# Mutations in a helical minibinder against a Xenorhabdus phage protein

The starting design is an 87-residue minibinder that lays its third helix against a phage protein from Xenorhabdus, with support from helices 2 and 4 and the C-terminus. All structures and binding effects described here are computed predictions, plausible but unmeasured.

Target sequence: MTVSLINKKNGEPSIELTNGNWFEILDIPGMERLIDTEHFCDSVEGNANTAQKMADLIANWAPLDKWGNGDPEFQERLKNRVVEFLRTCEGFYTY

Starting design: LSNEDILISLSKRFVVELKKEGSSAEEAVSRLEGYISELESGSGDAMLVVMKIKLAMRKAAADHPSLEPLFAEIAPVSDKVMAELGY

Computed backbone of the complex, before any changes:
């Protein structure tokens, strides 16, 4: 199962995440105060301000030991893509 | 005694302590009891259920700081269970 982060403006751009990637994001300390982390399999949404705060947490977050299949370059590139999405979206939701 | 059995036992202990927080914790208790029951019964995707348990406990510990030490004890066990399941 995968999770898509979708920009509320026209549904573009979007990012596809594995359940493991999304879990790692939800498990970042402090994330539980920004979005609904308890309903892991349900749609989650946030406004642009919330997305900026999430991007800050993700950008500074380490480790990524189990993110992806242990490929550090892929993990870092995916992290940067997620951060860029969150910093540029006009609100988001998951699907 | 497997890591999954240990996780179930510790999560039940977490629920016992969470219930002591009173009516403010009722929704979190109900959710955790449901997830623990799913894990015990083997219904659904065990990996997803363990993830839900960890996230629910993290949120509950954030809302009820007296549970933070117990969450800190449980979290590594949940990580071991996820690793054993192939995470």
């Amino acid at each position: 199962m995968t999770v898509s982060l979708i920009n509320k403006k026209n549904g573009e751009p979007s990012i596809e995440l594995t359940n493991g990637n999304w879990f790692e994001i939800l498990d970042i300390p402090g994330m539980e105060r920004l979005i609904d982390t308890e309903h892991f399999c349900d749609s989650v949404e946030g406004n642009a301000n919330t997305a900026q705060k999430m991007a800050d947490l993700i950008a500074n977050w380490a480790p990524l030991d189990k993110w992806g299949n242990g490929d550090p370059e892929f993990q870092e590139r995916l992290k940067n893509r997620v951060v860029e999405f969150l910093r540029t979206c006009e609100g988001f939701y998951t699907y | 005694l497997s890591n999954e059995d240990i996780l179930i036992s510790l999560s039940k202990r977490f629920v016992v302590e969470l219930k002591k927080e009173g009516s403010s914790a009722e929704e979190a208790v109900s959710r955790l009891e449901g997830y623990i029951s799913e894990l015990e019964s083997g219904s659904g995707d065990a990996m997803l259920v363990v993830m839900k348990i960890k996230l629910a406990m993290r949120k509950a510990a954030a809302d009820h700081p007296s549970l933070e030490p117990l969450f800190a004890e449980i979290a590594p066990v949940s990580d071991k269970v996820m690793a054993e399941l192939g995470y």

On helix 3, binder L48, M51, K52 and L55 cover a hydrophobic patch around target F23 and F40. Binder K54 and R58 form salt bridges with target D27, while binder K59 and A62 rest against target E32. From helix 2, R31 hydrogen-bonds to target H39, and Y35 to the backbone of target E38.

Each round mutates the baseline, the best design so far, which changes only when a variant outranks it.

## Round 1: M51L/Y87H

M51L/Y87H is predicted to be deleterious. Binder L51 keeps methionine's contacts with target F23 and F40 and adds W67. The terminal Y87 hydrogen-bonds to target E24 and the G20 backbone, whereas the shorter histidine finds no lasting partner. Binder L55 also loses target F23 and D27. These losses may outweigh the gain.

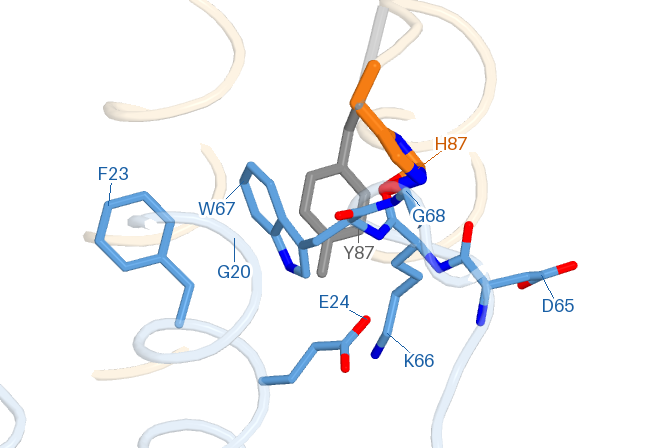
Y87H near target G20, E24 and K66, with the old side chain gray, the new one orange and target residues blue. Throughout, dashed lines are the polar contacts of just the one model drawn; only those that persist from model to model count as bonds in the text.

## Round 2: R31E/M51F/K59R/A62E

R31E/M51F/K59R/A62E is predicted to be severely damaging. The variant cannot be placed reliably, so its contacts are unknown. It replaces the arginine bonded to target H39, puts a rigid ring by target F23 and F40, and adds negative charge facing an acidic surface. Any of these could contribute.

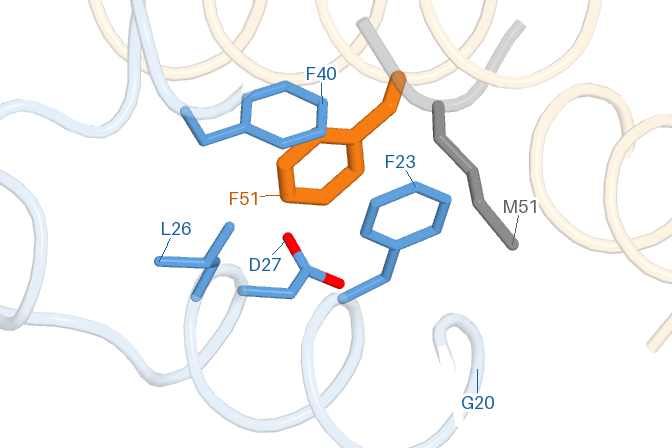
M51F beside target F23, L26 and F40.

## Round 3: A62E/M82I

A62E/M82I is inferior by the score. On helix 4, I82 meets target F23 as methionine does. Binder E62 trades alanine's backbone hydrogen bond to target R33 for a salt bridge, but sits near target E32, and binder D79 now lies close to target D27. Repulsion between these acids may outweigh the new bridge.

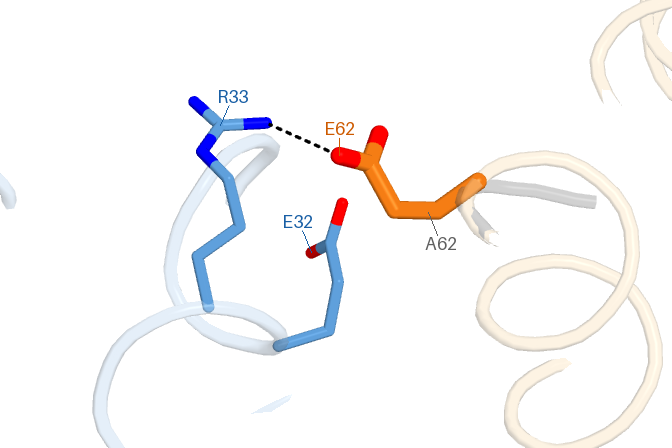
A62E with target E32 and R33.

## Round 4: M51I/A62Y

M51I/A62Y is predicted to destabilize the complex greatly, and no dependable binding mode emerges. Branched isoleucine may fit target F23 and F40 less well than flexible methionine, or tyrosine may be too large for alanine's place beside target E32.

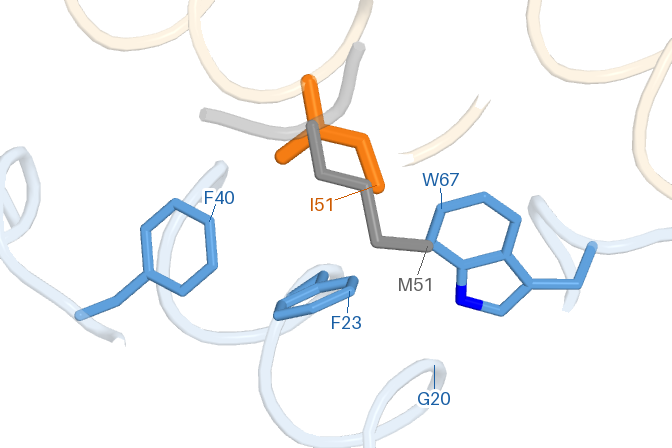
M51I among target F23, F40 and W67.

## Round 5: R31E/Y87H

By the score, R31E/Y87H is far inferior. The binder's placement is uncertain. Both original residues make hydrogen bonds, R31 to target H39 and Y87 to target G20 and E24, so the pair may loosen two separate supports at once.

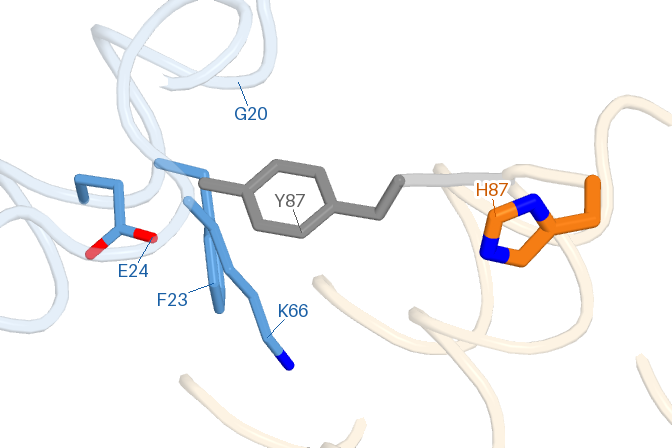
Y87H near target G20, E24 and K66, with the variant superimposed on the baseline pose.

## Round 6: K52I/L55R

K52I/L55R is predicted to be strongly deleterious, with no trustworthy model of the complex. In the baseline, K52 lies on target F40 and C41, and L55 nestles among target F23, L26 and F40. Burying a charged arginine there is probably costly, although its effect cannot be separated from that of K52I.

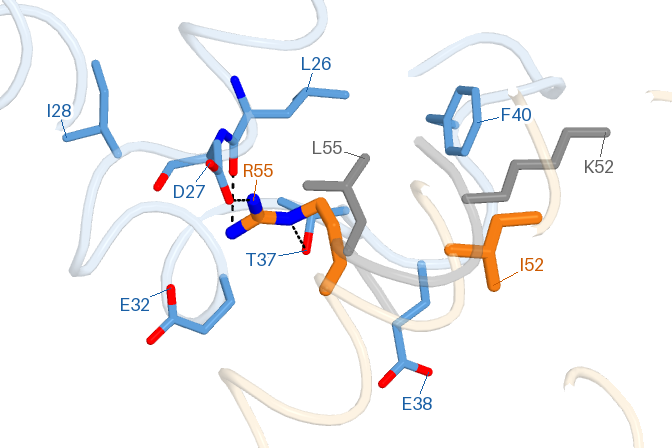
L55R and K52I with target L26, D27, E38 and F40.

## Round 7: A28S/R31E/A62E/Y87H

Together, A28S/R31E/A62E/Y87H are predicted to be highly damaging. The new interface is unresolved. Binder A28 has no persistent target contact to lose, but the set includes the pair from round 5 and again introduces a glutamate at the position facing target E32.

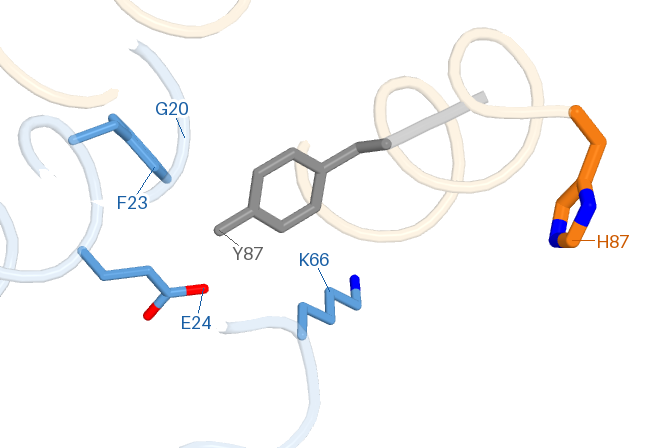
Y87H overlaid on the baseline pose, beside target G20, F23, E24 and K66.

## Round 8: R58D/A62V/D79G/A83V

R58D/A62V/D79G/A83V is predicted to destabilize the complex severely. No reliable pose is available, but baseline R58 holds target D27 through both a salt bridge and a backbone hydrogen bond, and aspartate would be expected to repel it. Glycine at binder position 79 may also weaken helix 4.

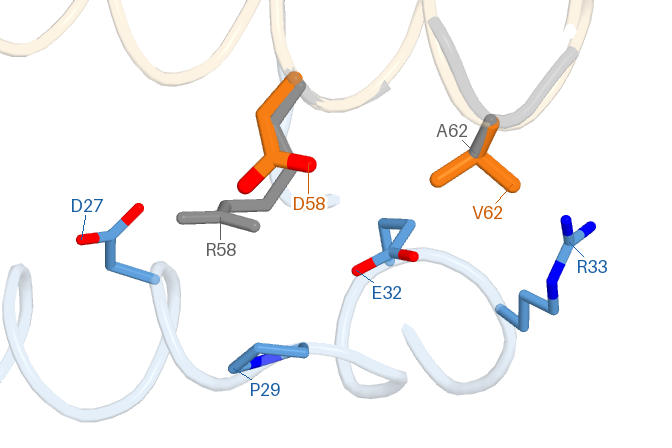
R58D and A62V by target D27, E32 and R33, with the variant placed on the baseline pose.

## Round 9: K54I/M82Q

K54I/M82Q is predicted to be deleterious. Binder K54 lies against target F23 and pairs its charge with target D27, while isoleucine only grazes both. Binder Q82 retains the contact with target F23, which makes the lost bridge and packing at position 54 the likelier cause.

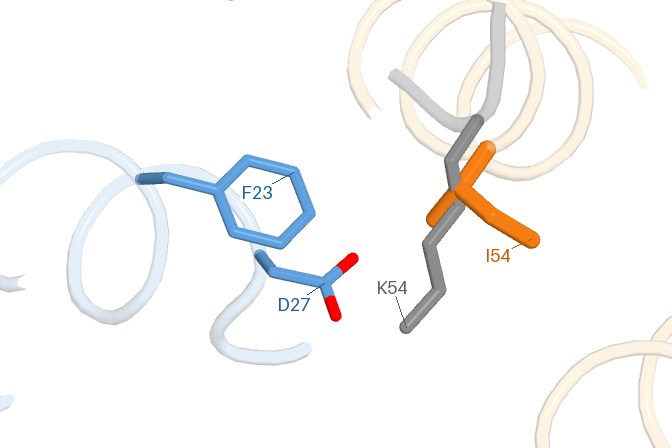
K54I opposite target F23 and D27.

## Round 10: M51F/A62E

The M51F/A62E variant is far inferior by the score and has no convincing docked arrangement. Phenylalanine may crowd the space methionine fills against target F23 and F40, compounding any repulsion between binder E62 and target E32.

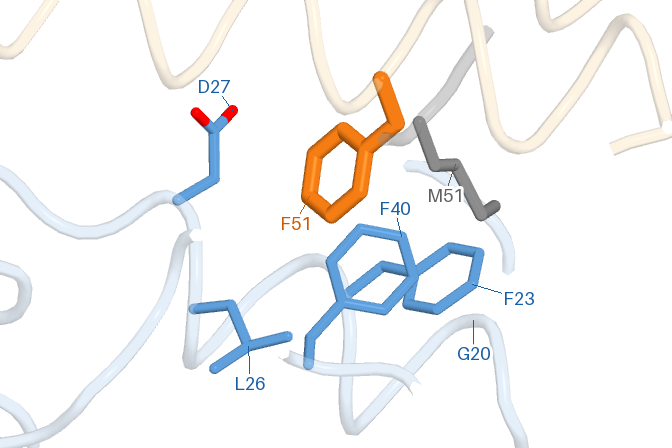
M51F with target G20, F23, L26, D27 and F40.

## Round 11: L48E/M51L

L48E/M51L is predicted to destabilize the complex. Binder E48 keeps target F40 but loses N19, and binder L51 preserves both aromatic contacts. As in round 1, which shares M51L, binder L55 loses target F23 and D27, here gaining T37. Leucine at 51 may disturb its neighbor, and a carboxylate is probably a poor partner for target F40.

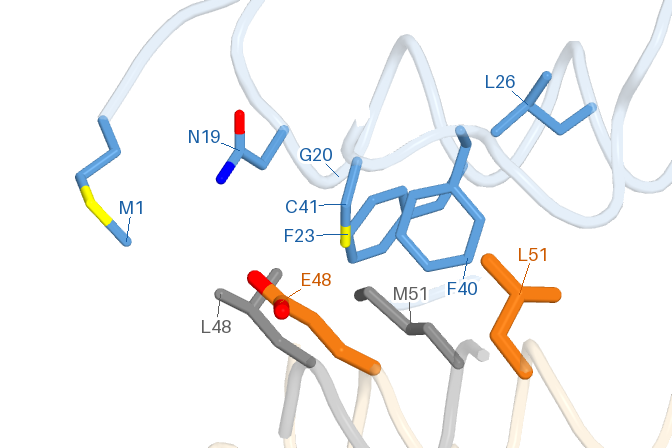
M51L and L48E near target N19, F23 and F40.

## Round 12: L48M/K54R

L48M/K54R is predicted to be beneficial and replaces the starting design as the baseline. Binder M48 stays on target F40 while giving up N19. Binder R54 keeps lysine's packing against target F23 and its salt bridge to D27. Arginine's broad, flat charged group may suit these partners better, but the contacts alone do not explain the gain.

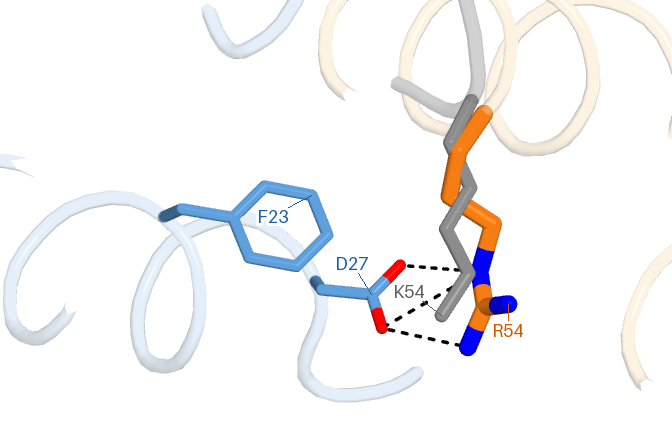
K54R alongside target F23 and D27.

## Round 13: Y35I/M51F/L55Y/Y87H

Against this baseline, Y35I/M51F/L55Y/Y87H is predicted to be very damaging. The binder shifts on the target. Its F51 reaches target L26, D27 and W67 as well as F23 and F40, while Y55 leaves leucine's hydrophobic site for target T37 and E38. Binder R54 loses its packing, R31 loses its bond to target H39, and neither I35 nor H87 holds a contact. The two larger rings plausibly displace helix 3.

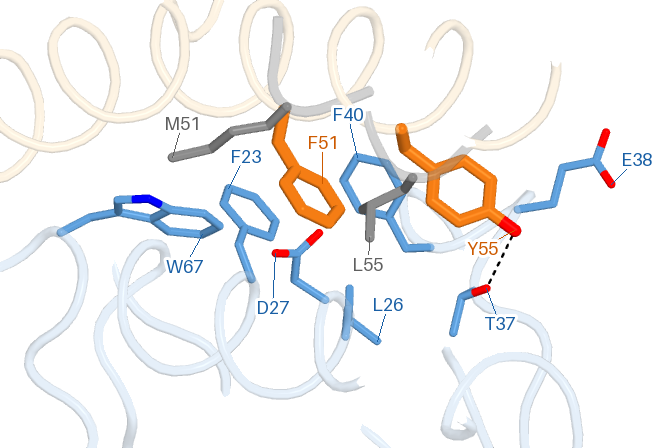
L55Y and M51F among target F23, L26, T37, E38 and F40.

## Round 14: L55N/K59N

L55N/K59N is far inferior to the baseline by the score, and its position on the target is undetermined. Short, polar asparagine probably cannot replace leucine against target F23, L26 and F40. K59N also removes a positive charge beside target E32 and E38.

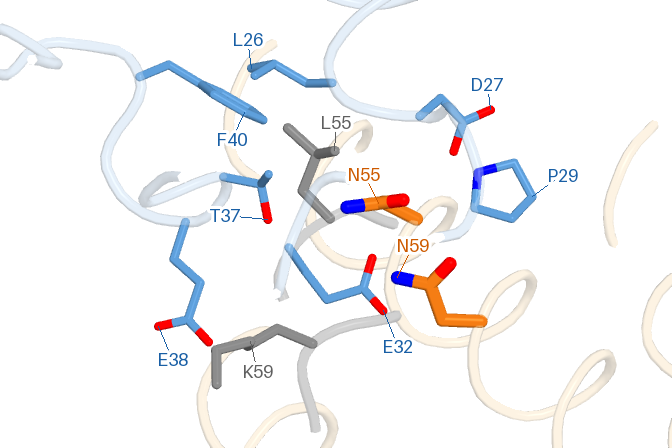
L55N and K59N with target L26, E32, E38 and F40.

## Round 15: L1N/S43K/M51A/A56N

L1N/S43K/M51A/A56N is predicted to stabilize the complex, and all four mutations carry forward. Binder A51 still touches target F23 and F40 and adds W67. Unlike alanine, N56 reaches target E38 and hydrogen-bonds to its backbone. Binder D63 no longer lies near that acid, although R31 loses its bond to target H39. Binder loop positions 1 and 43 remain off the interface. A closer fit at 51 and the new bond are plausible causes, but neither is tested alone.

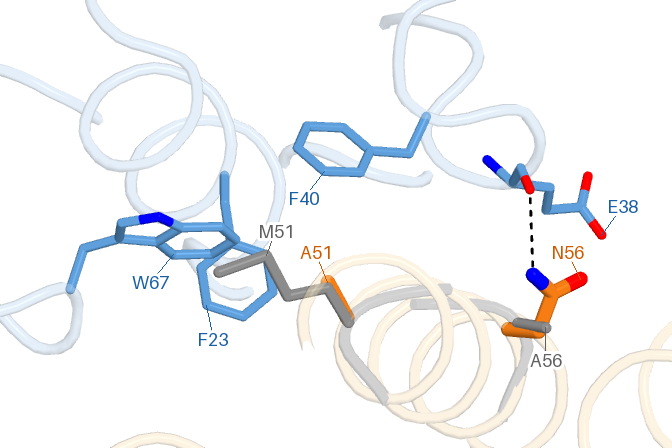
M51A and A56N beside target F23, E38, F40 and W67.

## Round 16: P69K/Y87H

P69K/Y87H is predicted to be advantageous and is retained. Neither new residue steadily contacts the target, though binder M48 gains target N19. In this baseline Y87 only rests on target W67, without its earlier hydrogen bonds, so replacing it may cost less than in round 1. Removing proline may favor helix 4, but the contacts offer little explanation.

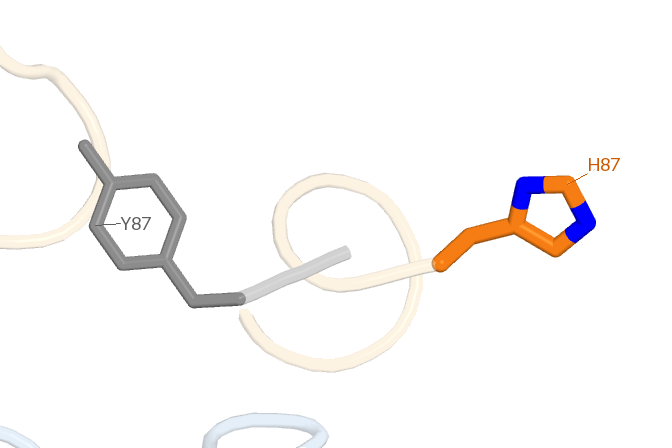
Y87H with the previous binder superimposed on the new pose and no target residue near enough to draw.

## The final design

The round 16 variant is the best overall and is far superior to the start by the score. It carries L1N/S43K/L48M/M51A/K54R/A56N/P69K/Y87H, and its interface is predicted with confidence.

Final design: NSNEDILISLSKRFVVELKKEGSSAEEAVSRLEGYISELESGKGDAMMVVAKIRLNMRKAAADHPSLEKLFAEIAPVSDKVMAELGH

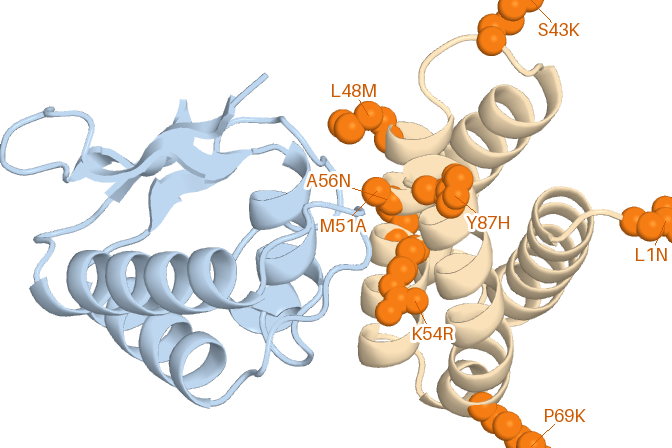
The final complex, with the target pale blue, the binder pale orange and side chains that differ from the start as orange spheres.

## What the predictions favor

The predictions favor a helix that covers target F23, L26, F40 and W67 with nonpolar side chains: methionines at binder positions 47 and 48, a small alanine at 51 and leucine at 55, supported by M82 from helix 4.

Around this patch, they favor positive charges and hydrogen-bond donors facing the target's acids. Binder R54 and R58 pair with target D27, binder K59 lies against target E32 and E38, and binder R31 and N56 engage target E38 through a salt bridge and a bond to its backbone.

Because every round combines mutations, individual preferences remain inferences. The choices to avoid appear to be acids at binder positions 31, 48, 58 and 62, loss of the positive charge at 54, branched or aromatic residues at 51, and polar, charged or bulky replacements for L55.